Substitutions in an antibody against replication factor A protein 3

The target is replication factor A protein 3 from Sistotremastrum, or possibly one domain of it.

Target sequence: MAQIEDVRINGKMMGEYVGKIARMVGKVNRVVDRSAVFTTSDGMTISVTLLPDAKITDTIVEFVGQVVNDTTLKMLAVYNMGDDEDLLSVVDQTVELIHKPQFSNMFY

The site comprises a strand from V28 to V32, the loop residues D33 and R34 that follow it, and a second loop running from P52 to T59.

The binder is an antibody Fv with a heavy chain (HC) and a light chain (LC), each numbered sequentially. Residues without a chain label belong to the target.

Starting sequences: VH: QVQLQQSDAELVKPGASVKISCKASGYNFKYFDMHWAKQKPEQGLEWIGYIFAGDGDKKYNEKFKGKATLTADKSSSTAYMQLNSLTSEDSAVYFCKRDDPDHWGQGTTLTVSS VL: DIQMTQSPASLSVSVGETVTITCRASENIHEGLAWYQQKQGKSPQLLVYAASNLADGVPSRFSGSGSGTQYSLKINSLQSEDFGSYYCQHSKDLGITFGGGTRLEIK

Structure prediction before any mutation:
């Protein structure tokens, strides 16, 4: 059975991934009401519904989760990626690149 | 391994002020709200307020405005609650608490006695 | 501020019985309600959040239900370790208040 590979997306792509599992790198701004207020790599603010055992220690994280709608991700896993906010622009450039037609067959 | 360590019990006179501390460890203090609650002996819990260490956003229960002052020190990962103009009605156990997931400090007993 | 009225104030029950504790909000709180257990001399422990979701590690004999202004915590097949105090709490946006508590004593 072929495993469906999780792809990294940014905020503007979320609508295309509703119901699918995706990876999103961004900045955690605040954890409240069992959710993270999260700035995506392209600067959009979304809500990430957290698992009870989510361990968020760094400013920059990658969430793996199900896209509920164009502003909400339901967490499956989280990976801490340091505190350097400049990483977001670099990641976003990579996300945009891997979604261009001429490069998509190299990463999917 | 989230831990909230509160300061020791206090015995104080009416009219004094007290500052209770809550030192956080095992997580990034500046991204979570810190809540405070009061519990008088053999009575229920009362919410006092919260402070968000990231930007200083805070909210108080109206009952405690003027009584309690919440502050936070990001460099020491410590939240503080100052209680002013103490009376016997302020004698209680005070808890600090982080939500999401829930972690409570051990409580600090304040006794206000003449 | 939202008022939380919790009942009963106390219960004395036997192991194996089923207990229901209720909490009424003065206005619609949209399932923004938590239930806590507190053993004497200890900090409170979360049992239920968002009205009906069990916190991690909480036995399945506990269940939360309700909507609008009326909420309940049910304990099926009570165990000796379940005695203590129980509190409902409205949490988040519209104010944060606790119910008055329910003391559960095991006969």
């Amino acid at each position: 059975m072929a495993q469906i590979e999780d792809v990294r997306i940014n905020g503007k792509m979320m609508g295309e991934y509703v119901g699918k599992i995706a990876r999103m790198v961004g900045k955690v701004n605040r954890v409240v009401d069992r959710s993270a207020v999260f700035t995506t790599s392209d600067g959009m603010t979304i809500s990430v519904t957290l698992l009870p055992d989510a361990k968020i220690t760094d400013t920059i994280v990658e969430f793996v989760g199900q896209v509920v709608n164009d502003t909400t991700l339901k967490m499956l896993a989280v990976y801490n990626m340091g505190d350097d906010e400049d990483l977001l622009s670099v990641v976003d450039q990579t996300v945009e690149l891997i979604h261009k037609p001429q490069f998509s067959n190299m990463f999917y | 391994q989230v831990q909230l360590q509160q300061s020791d019990a206090e015995l104080v006179k009416p009219g004094a002020s007290v500052k209770i501390s809550c030192k956080a460890s095992g997580y990034n203090f500046k991204y979570f709200d810190m809540h405070w609650a009061k519990q008088k002996p053999e009575q229920g819990l009362e919410w006092i307020g919260y402070i968000f260490a990231g930007d200083g956003d805070k909210k108080y229960n109206e009952k405690f405005k003027g009584k309690a002052t919440l502050t936070a020190d990001k460099s020491s990962s410590t939240a503080y609650m100052q209680l002013n103009s103490l009376t016997s009605e302020d004698s209680a156990v005070y808890f600090c608490k982080r939500d999401d997931p829930d972690h409570w400090g051990q409580g600090t007993t304040l006794t206000v006695s003449s | 501020d939202i008022q939380m009225t919790q009942s009963p104030a106390s219960l004395s029950v036997s192991v194996g019985e089923t207990v229901t504790i209720t909490c009424r909000a003065s206005e619609n709180i949209h399932e923004g309600l938590a239930w806590y257990q507190q053993k004497q001399g200890k900090s409170p422990q979360l049992l239920v959040y968002a009205a009906s979701n069990l916190a991690d590690g909480v036995p399945s004999r506990f269940s939360g239900s309700g909507s609008g202004t009326q909420y309940s915590l049910k304990i099926n097949s009570l165990q000796s370790e379940d005695f203590g105090s129980y509190y409902c709490q409205h949490s988040k946006d519209l104010g944060i208040t606790f119910g008055g508590g329910t003391r559960l004593e095991i006969k």

All structures and binding effects here come from computation, not experiment. Each candidate is compared with the parent sequence, the best design up to that point.

1. HC F32, in CDR-H1, rests against V31. What does HC F32→Y do? Prediction: binding is improved, and this becomes the parent sequence. The tyrosine keeps the V31 contact and adds a hydroxyl, but the contacts do not explain the gain.

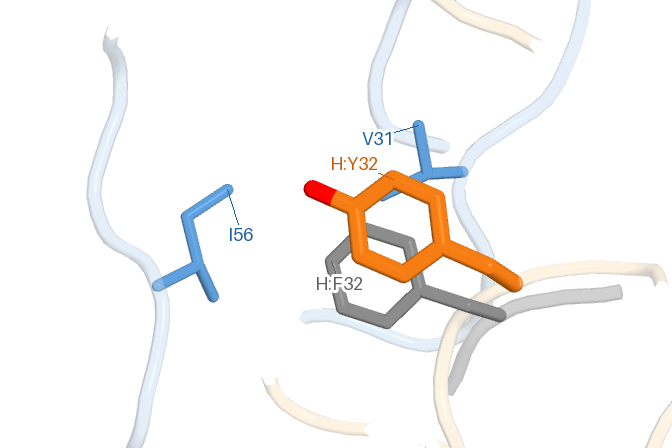
HC F32→Y beside V31 and I56, with the old side chain gray, the new one orange and target residues blue. Each close-up shows one of several predicted models, with close polar atoms joined by dashes; the text follows the consensus of the predictions, so the two can differ.

2. HC Y31 touches V28 and hydrogen-bonds to T59 and, backbone to backbone, to V31. HC Y32 meets V31, and HC Y50 grazes R30. What follows from HC Y31→W/Y32→T/Y50→T? Prediction: binding is greatly reduced, and no reliable complex emerges. Enlarging one ring while removing two may spoil the fit.

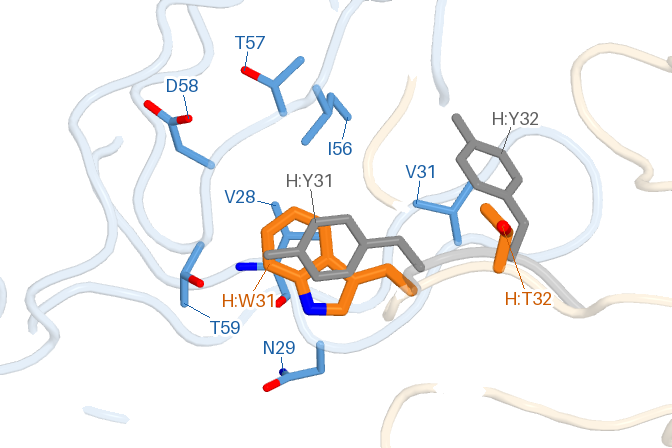
HC Y31→W/Y32→T near V28, V31 and T59.

3. HC D33 forms a salt bridge with R30, HC P101 brushes R34 and P52, and the framework residue LC Y49 lies against R34. How does HC D33→T/P101→F with LC Y49→H fare? Prediction: binding is far weaker, with no dependable pose. Threonine cannot supply the charge that pairs with R30, though any of the three could contribute.

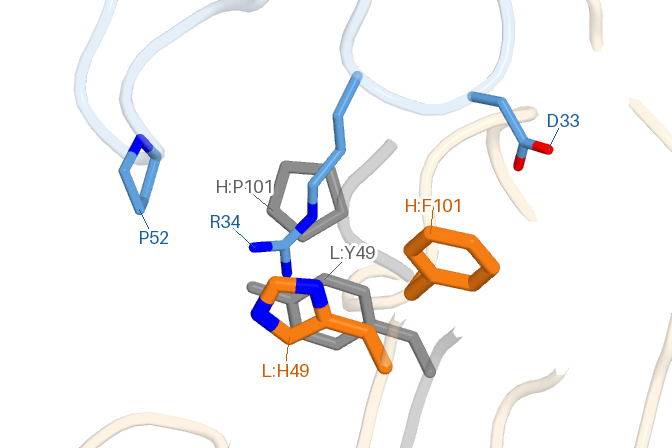
HC P101→F and LC Y49→H near D33, R34 and P52.

4. HC D100, in CDR-H3, lies along V32 to R34 and hydrogen-bonds to the backbone of D33 and R34. HC D33 pairs with R30, and LC K92 skims D33. What about HC D33→T/D100→E with LC K92→R? Prediction: binding falls sharply, and the model cannot place the antibody with confidence. One charge is removed, and the longer glutamate may overshoot its backbone partners.

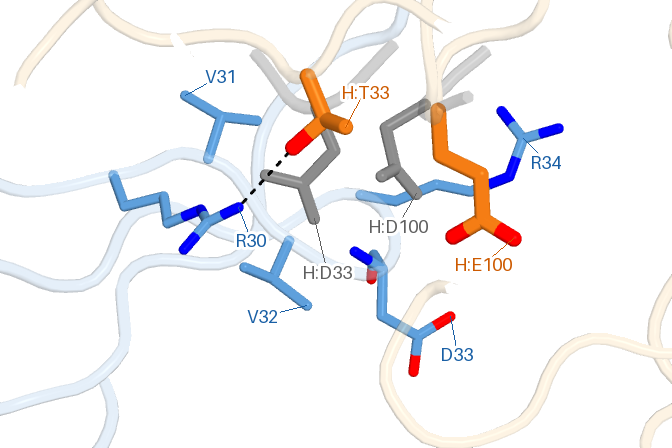
HC D33→T/D100→E beside the stretch from R30 to R34.

5. LC L94, in CDR-L3, has no lasting contact with the target. What is the effect of LC L94→G? Prediction: binding is essentially unchanged, so the parent sequence stays. Glycine makes no steady contact either, suggesting that this side chain matters little here.

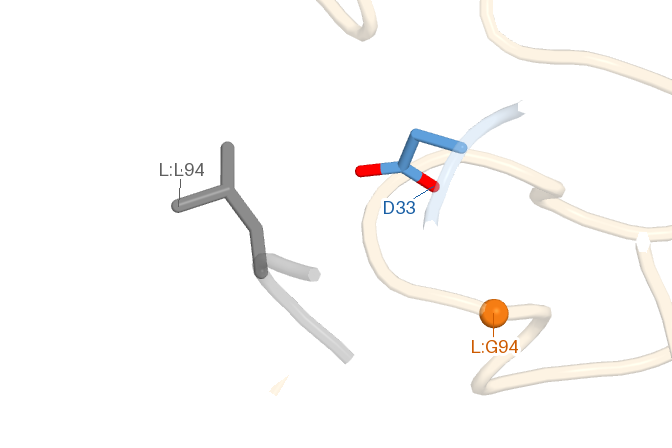
LC L94→G near D33, with the old binder superimposed on the new pose.

6. HC Y32 sits against V31, next to the salt bridge between HC D33 and R30. What happens with HC Y32→F/D33→Y? Prediction: binding is much weaker, and the pose is uncertain. The starting design held its pose with phenylalanine, so suspicion falls mainly on replacing the acid with a bulky, neutral ring.

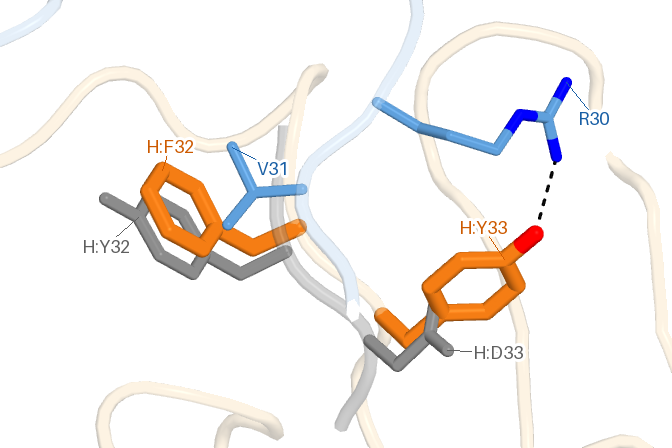
HC Y32→F/D33→Y near R30 and V31.

7. HC N28 hydrogen-bonds to the T57 backbone, HC Y32 contacts V31, and LC Y49 contacts R34. Where does HC N28→L/Y32→K with LC Y49→K lead? Prediction: binding is greatly reduced, without a trustworthy complex. Leucine's side chain cannot hydrogen-bond, and two added positive charges may suit this arginine-bearing site poorly.

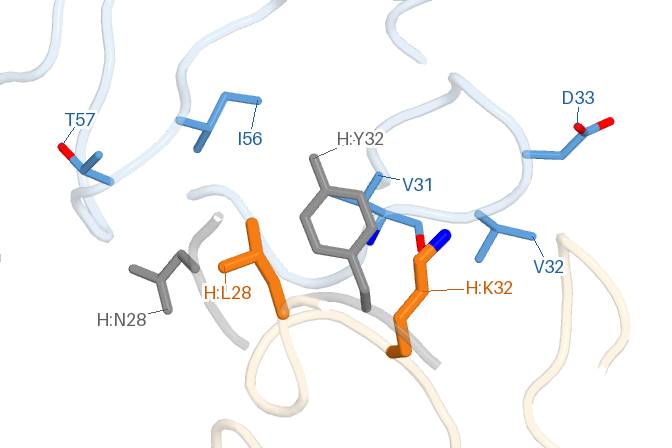
HC N28→L/Y32→K near V31, I56 and T57.

8. HC D100 hydrogen-bonds to the backbone of both D33 and R34. What does the similarly sized amide of HC D100→N do? Prediction: binding is reduced. Asparagine touches V31, V32 and R34 and keeps the R34 bond, but loses the one to D33. A carboxylate, with two accepting oxygens and a negative charge, probably suits this loop better.

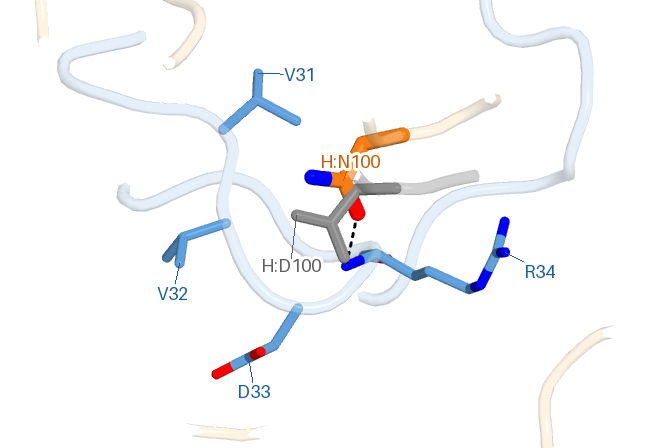
HC D100→N beside V31, V32, D33 and R34.

9. HC D57, in CDR-H2, makes a second salt bridge to R30. HC D100 holds the D33–R34 backbone, and LC K92 lightly touches D33. How does HC D57→H/D100→A with LC K92→E compare? Prediction: binding drops steeply, and no convincing pose is found. Two interacting carboxylates vanish and a new one may repel D33, but these effects cannot be separated.

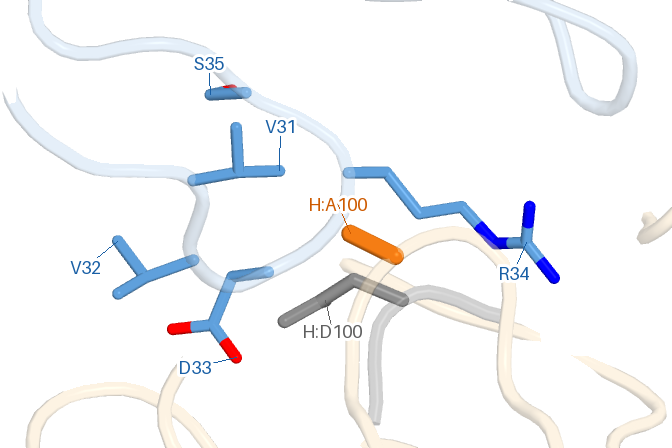
HC D100→A beside the stretch from V31 to S35.

10. The ring of HC Y32 leans on V31. What comes of HC Y32→M? Prediction: this candidate binds far more weakly and has no reliable pose. Methionine is hydrophobic but flexible, so the position seems to need the shape of a ring as well as a nonpolar surface.

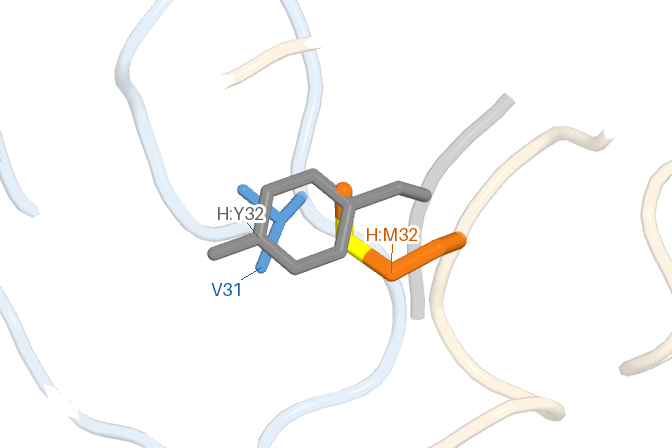
HC Y32→M beside V31.

11. HC Y31 touches V28 and bonds to T59 and the V31 backbone, while HC D99 and LC L94 make no steady target contact. What results from HC Y31→I/D99→T with LC L94→G? Prediction: binding is greatly improved, and all three enter the parent sequence.

Isoleucine keeps the backbone bond, gives up T59 and nestles against V28, N29, V31 and I56. LC G94 grazes D33, LC Y49 gains P52, and HC N28 loses its T57 bond. A branched hydrophobe plausibly fits this largely nonpolar patch better. The LC substitution was neutral alone, but HC T99, though without steady contact, could share the credit.

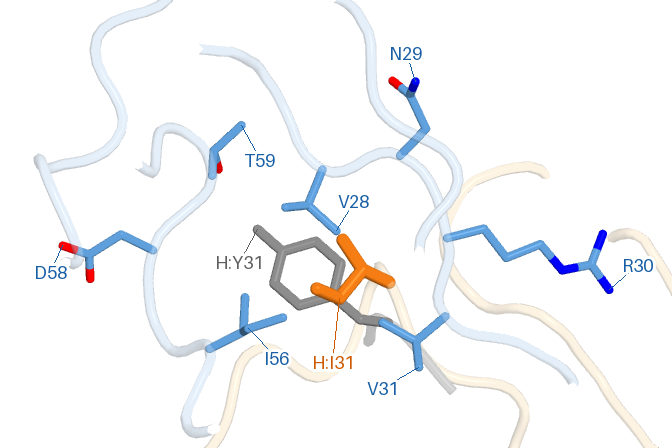
HC Y31→I among V28, N29, V31 and I56.

12. HC Y27 brushes I56 and T57, and HC F52 lies against R30. What does HC Y27→D/F52→Q bring? Prediction: binding is much reduced, even though HC D100 gains a salt bridge with R34. HC D27 has no stable contact, while HC Q52 still meets R30. Glutamine may cover the flat end of arginine less well than a ring does, but either substitution could be responsible.

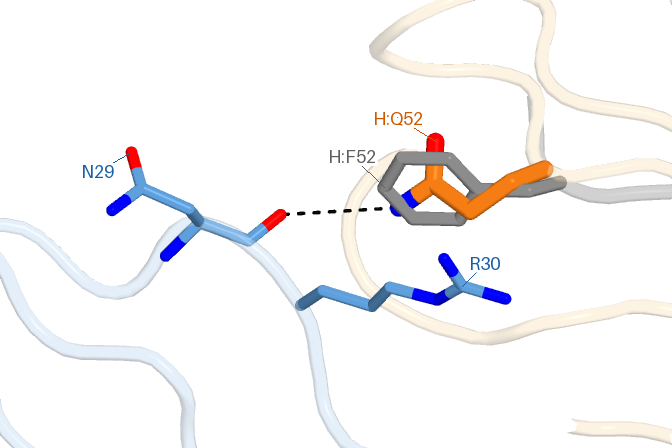
HC F52→Q beside N29 and R30.

13. HC Y32 still contacts V31 in the new parent sequence. How does HC Y32→V perform? Prediction: the candidate binds more weakly. Valine only just reaches V31. Taken with the methionine result, this suggests that an aliphatic side chain does not fill the space as an aromatic one does.

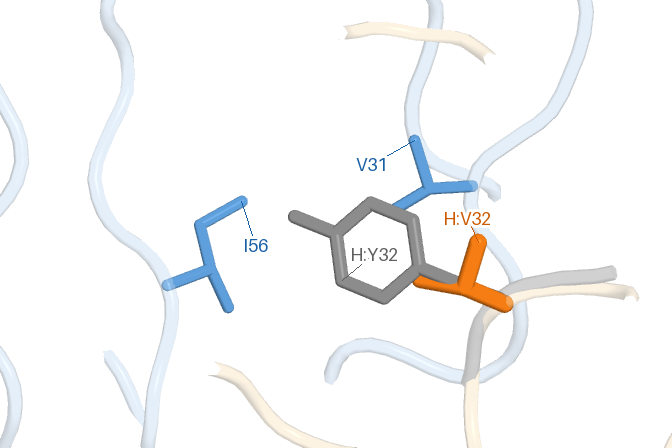
HC Y32→V near V31 and I56.

14. HC N28 now simply rests on T57, and LC S91 skims D33. What happens with HC N28→S and LC S91→Q? Prediction: the candidate binds more tightly and becomes the parent sequence.

HC S28 makes a backbone-to-backbone hydrogen bond with T57, touches D58 and hydrogen-bonds to T59, while LC Q91 grazes V32. HC Y27 settles on T57 and HC Y32 bonds to the I56 backbone, although HC I31 no longer packs against V31. The smaller serine may let CDR-H1 approach the target loop more closely, but neither substitution is tested alone.

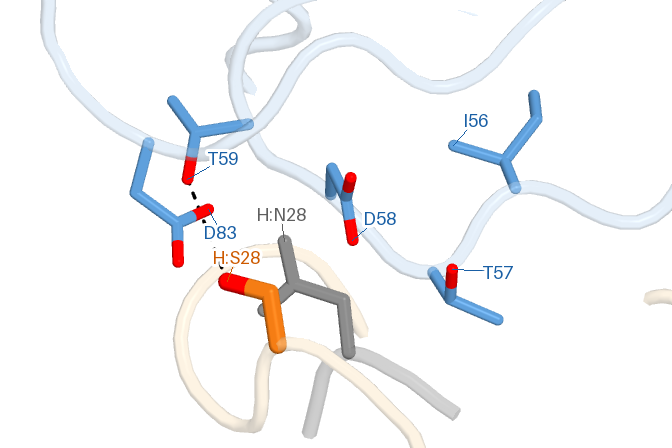
HC N28→S beside T57, D58 and T59.

15. HC I31 lies against V28 and N29 and bonds to the V31 backbone, while HC D57 pairs with R30. What is the effect of HC I31→T/D57→N? Prediction: binding is greatly reduced. Threonine retains V28 and the backbone bond but loses N29, and asparagine hardly reaches R30. HC Y50 gains a hydrogen bond to R30, but HC Y27 leaves T57 and HC S28 loses its T59 bond. Lost charge and poorer packing may both count.

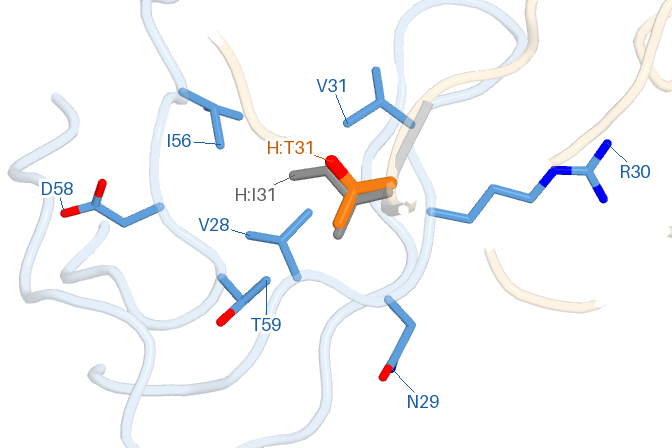
HC I31→T near V28, N29 and V31.

16. HC K30 lightly touches N29, T59 and E85, beside HC I31 on V28 and N29. What follows from HC K30→T/I31→Y? Prediction: binding is far weaker. Threonine makes no steady contact. Tyrosine keeps the V31 backbone bond but trades V28 and N29 for T59, while HC S28 loses both hydrogen bonds and HC Y27 loses T57. The ring may compete with serine for T59, though losing the lysine could also matter.

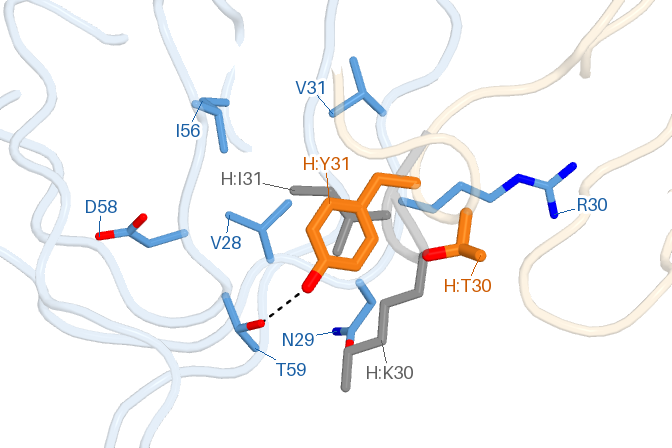
HC K30→T/I31→Y near V28, N29, V31 and T59.

17. HC Y32 contacts V31 and the I56 backbone, and HC D33 pairs with R30. What if ring and acid change places, in HC Y32→D/D33→F? Prediction: binding is sharply reduced, with no credible pose. The likely reason is a double mismatch, with a charge facing valine and no acid left at HC 33 for the arginine.

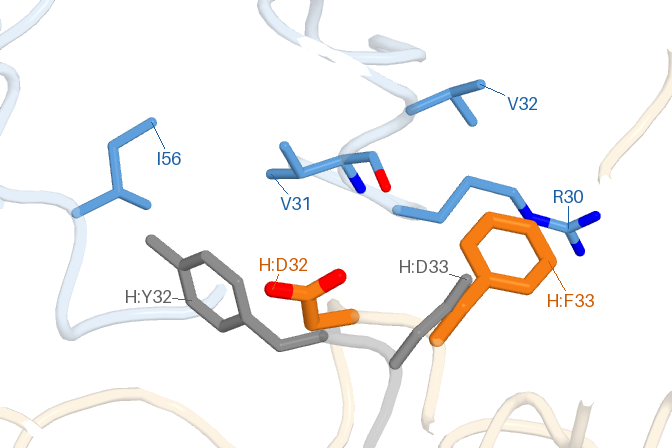
HC Y32→D/D33→F near R30, V31 and I56.

18. HC Y27 rests against T57. What does HC Y27→N do? Prediction: binding is greatly reduced. Asparagine only grazes T57 and D58, and HC S28 gains packing against T57 but loses its T59 bond. The ring probably both covers T57 and supports the shape of CDR-H1, which fits the earlier loss with aspartate here.

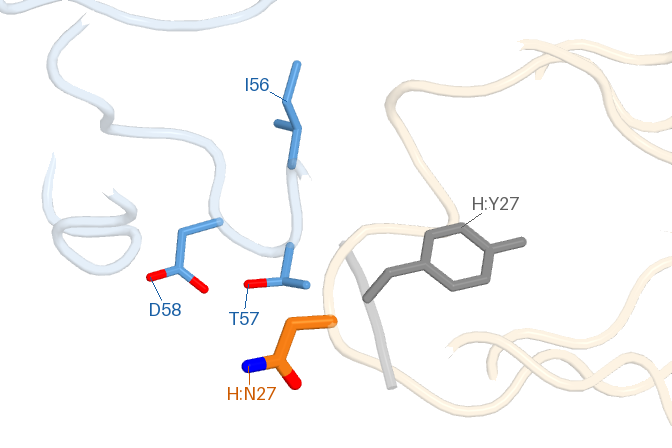
HC Y27→N beside I56, T57 and D58.

The best design is candidate 14, carrying HC N28→S/Y31→I/F32→Y/D99→T and LC S91→Q/L94→G. It is predicted to bind much more tightly than the starting antibody, with a confidently modelled interface.

Final sequences: VH: QVQLQQSDAELVKPGASVKISCKASGYSFKIYDMHWAKQKPEQGLEWIGYIFAGDGDKKYNEKFKGKATLTADKSSSTAYMQLNSLTSEDSAVYFCKRTDPDHWGQGTTLTVSS VL: DIQMTQSPASLSVSVGETVTITCRASENIHEGLAWYQQKQGKSPQLLVYAASNLADGVPSRFSGSGSGTQYSLKINSLQSEDFGSYYCQHQKDGGITFGGGTRLEIK

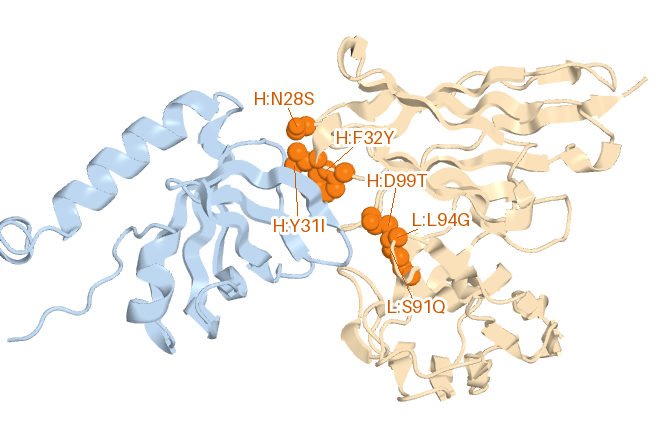
The final complex, with the target pale blue, the binder pale orange and side chains that differ from the start as orange spheres.

What, then, does this target want? Along the strand and the T57 loop, the predictions favor a closely fitted CDR-H1. That means aromatic rings at HC 27 for T57 and HC 32 for V31, with tyrosine preferred at the latter. The best design also has a small polar residue at HC 28 and a branched hydrophobe at HC 31, against V28 and N29, though both arrive alongside other substitutions.

Around the arginines, the predictions favor acids backed by rings: HC D33 and HC D57 with HC F52 at R30, and HC D100 with LC Y49 at R34. Of these, only the aspartate at HC 100, which holds the target backbone, is tested alone. The changes to avoid, on these predictions, are neutralizing those acids and replacing the rings at HC 27 or HC 32 with nonaromatic side chains.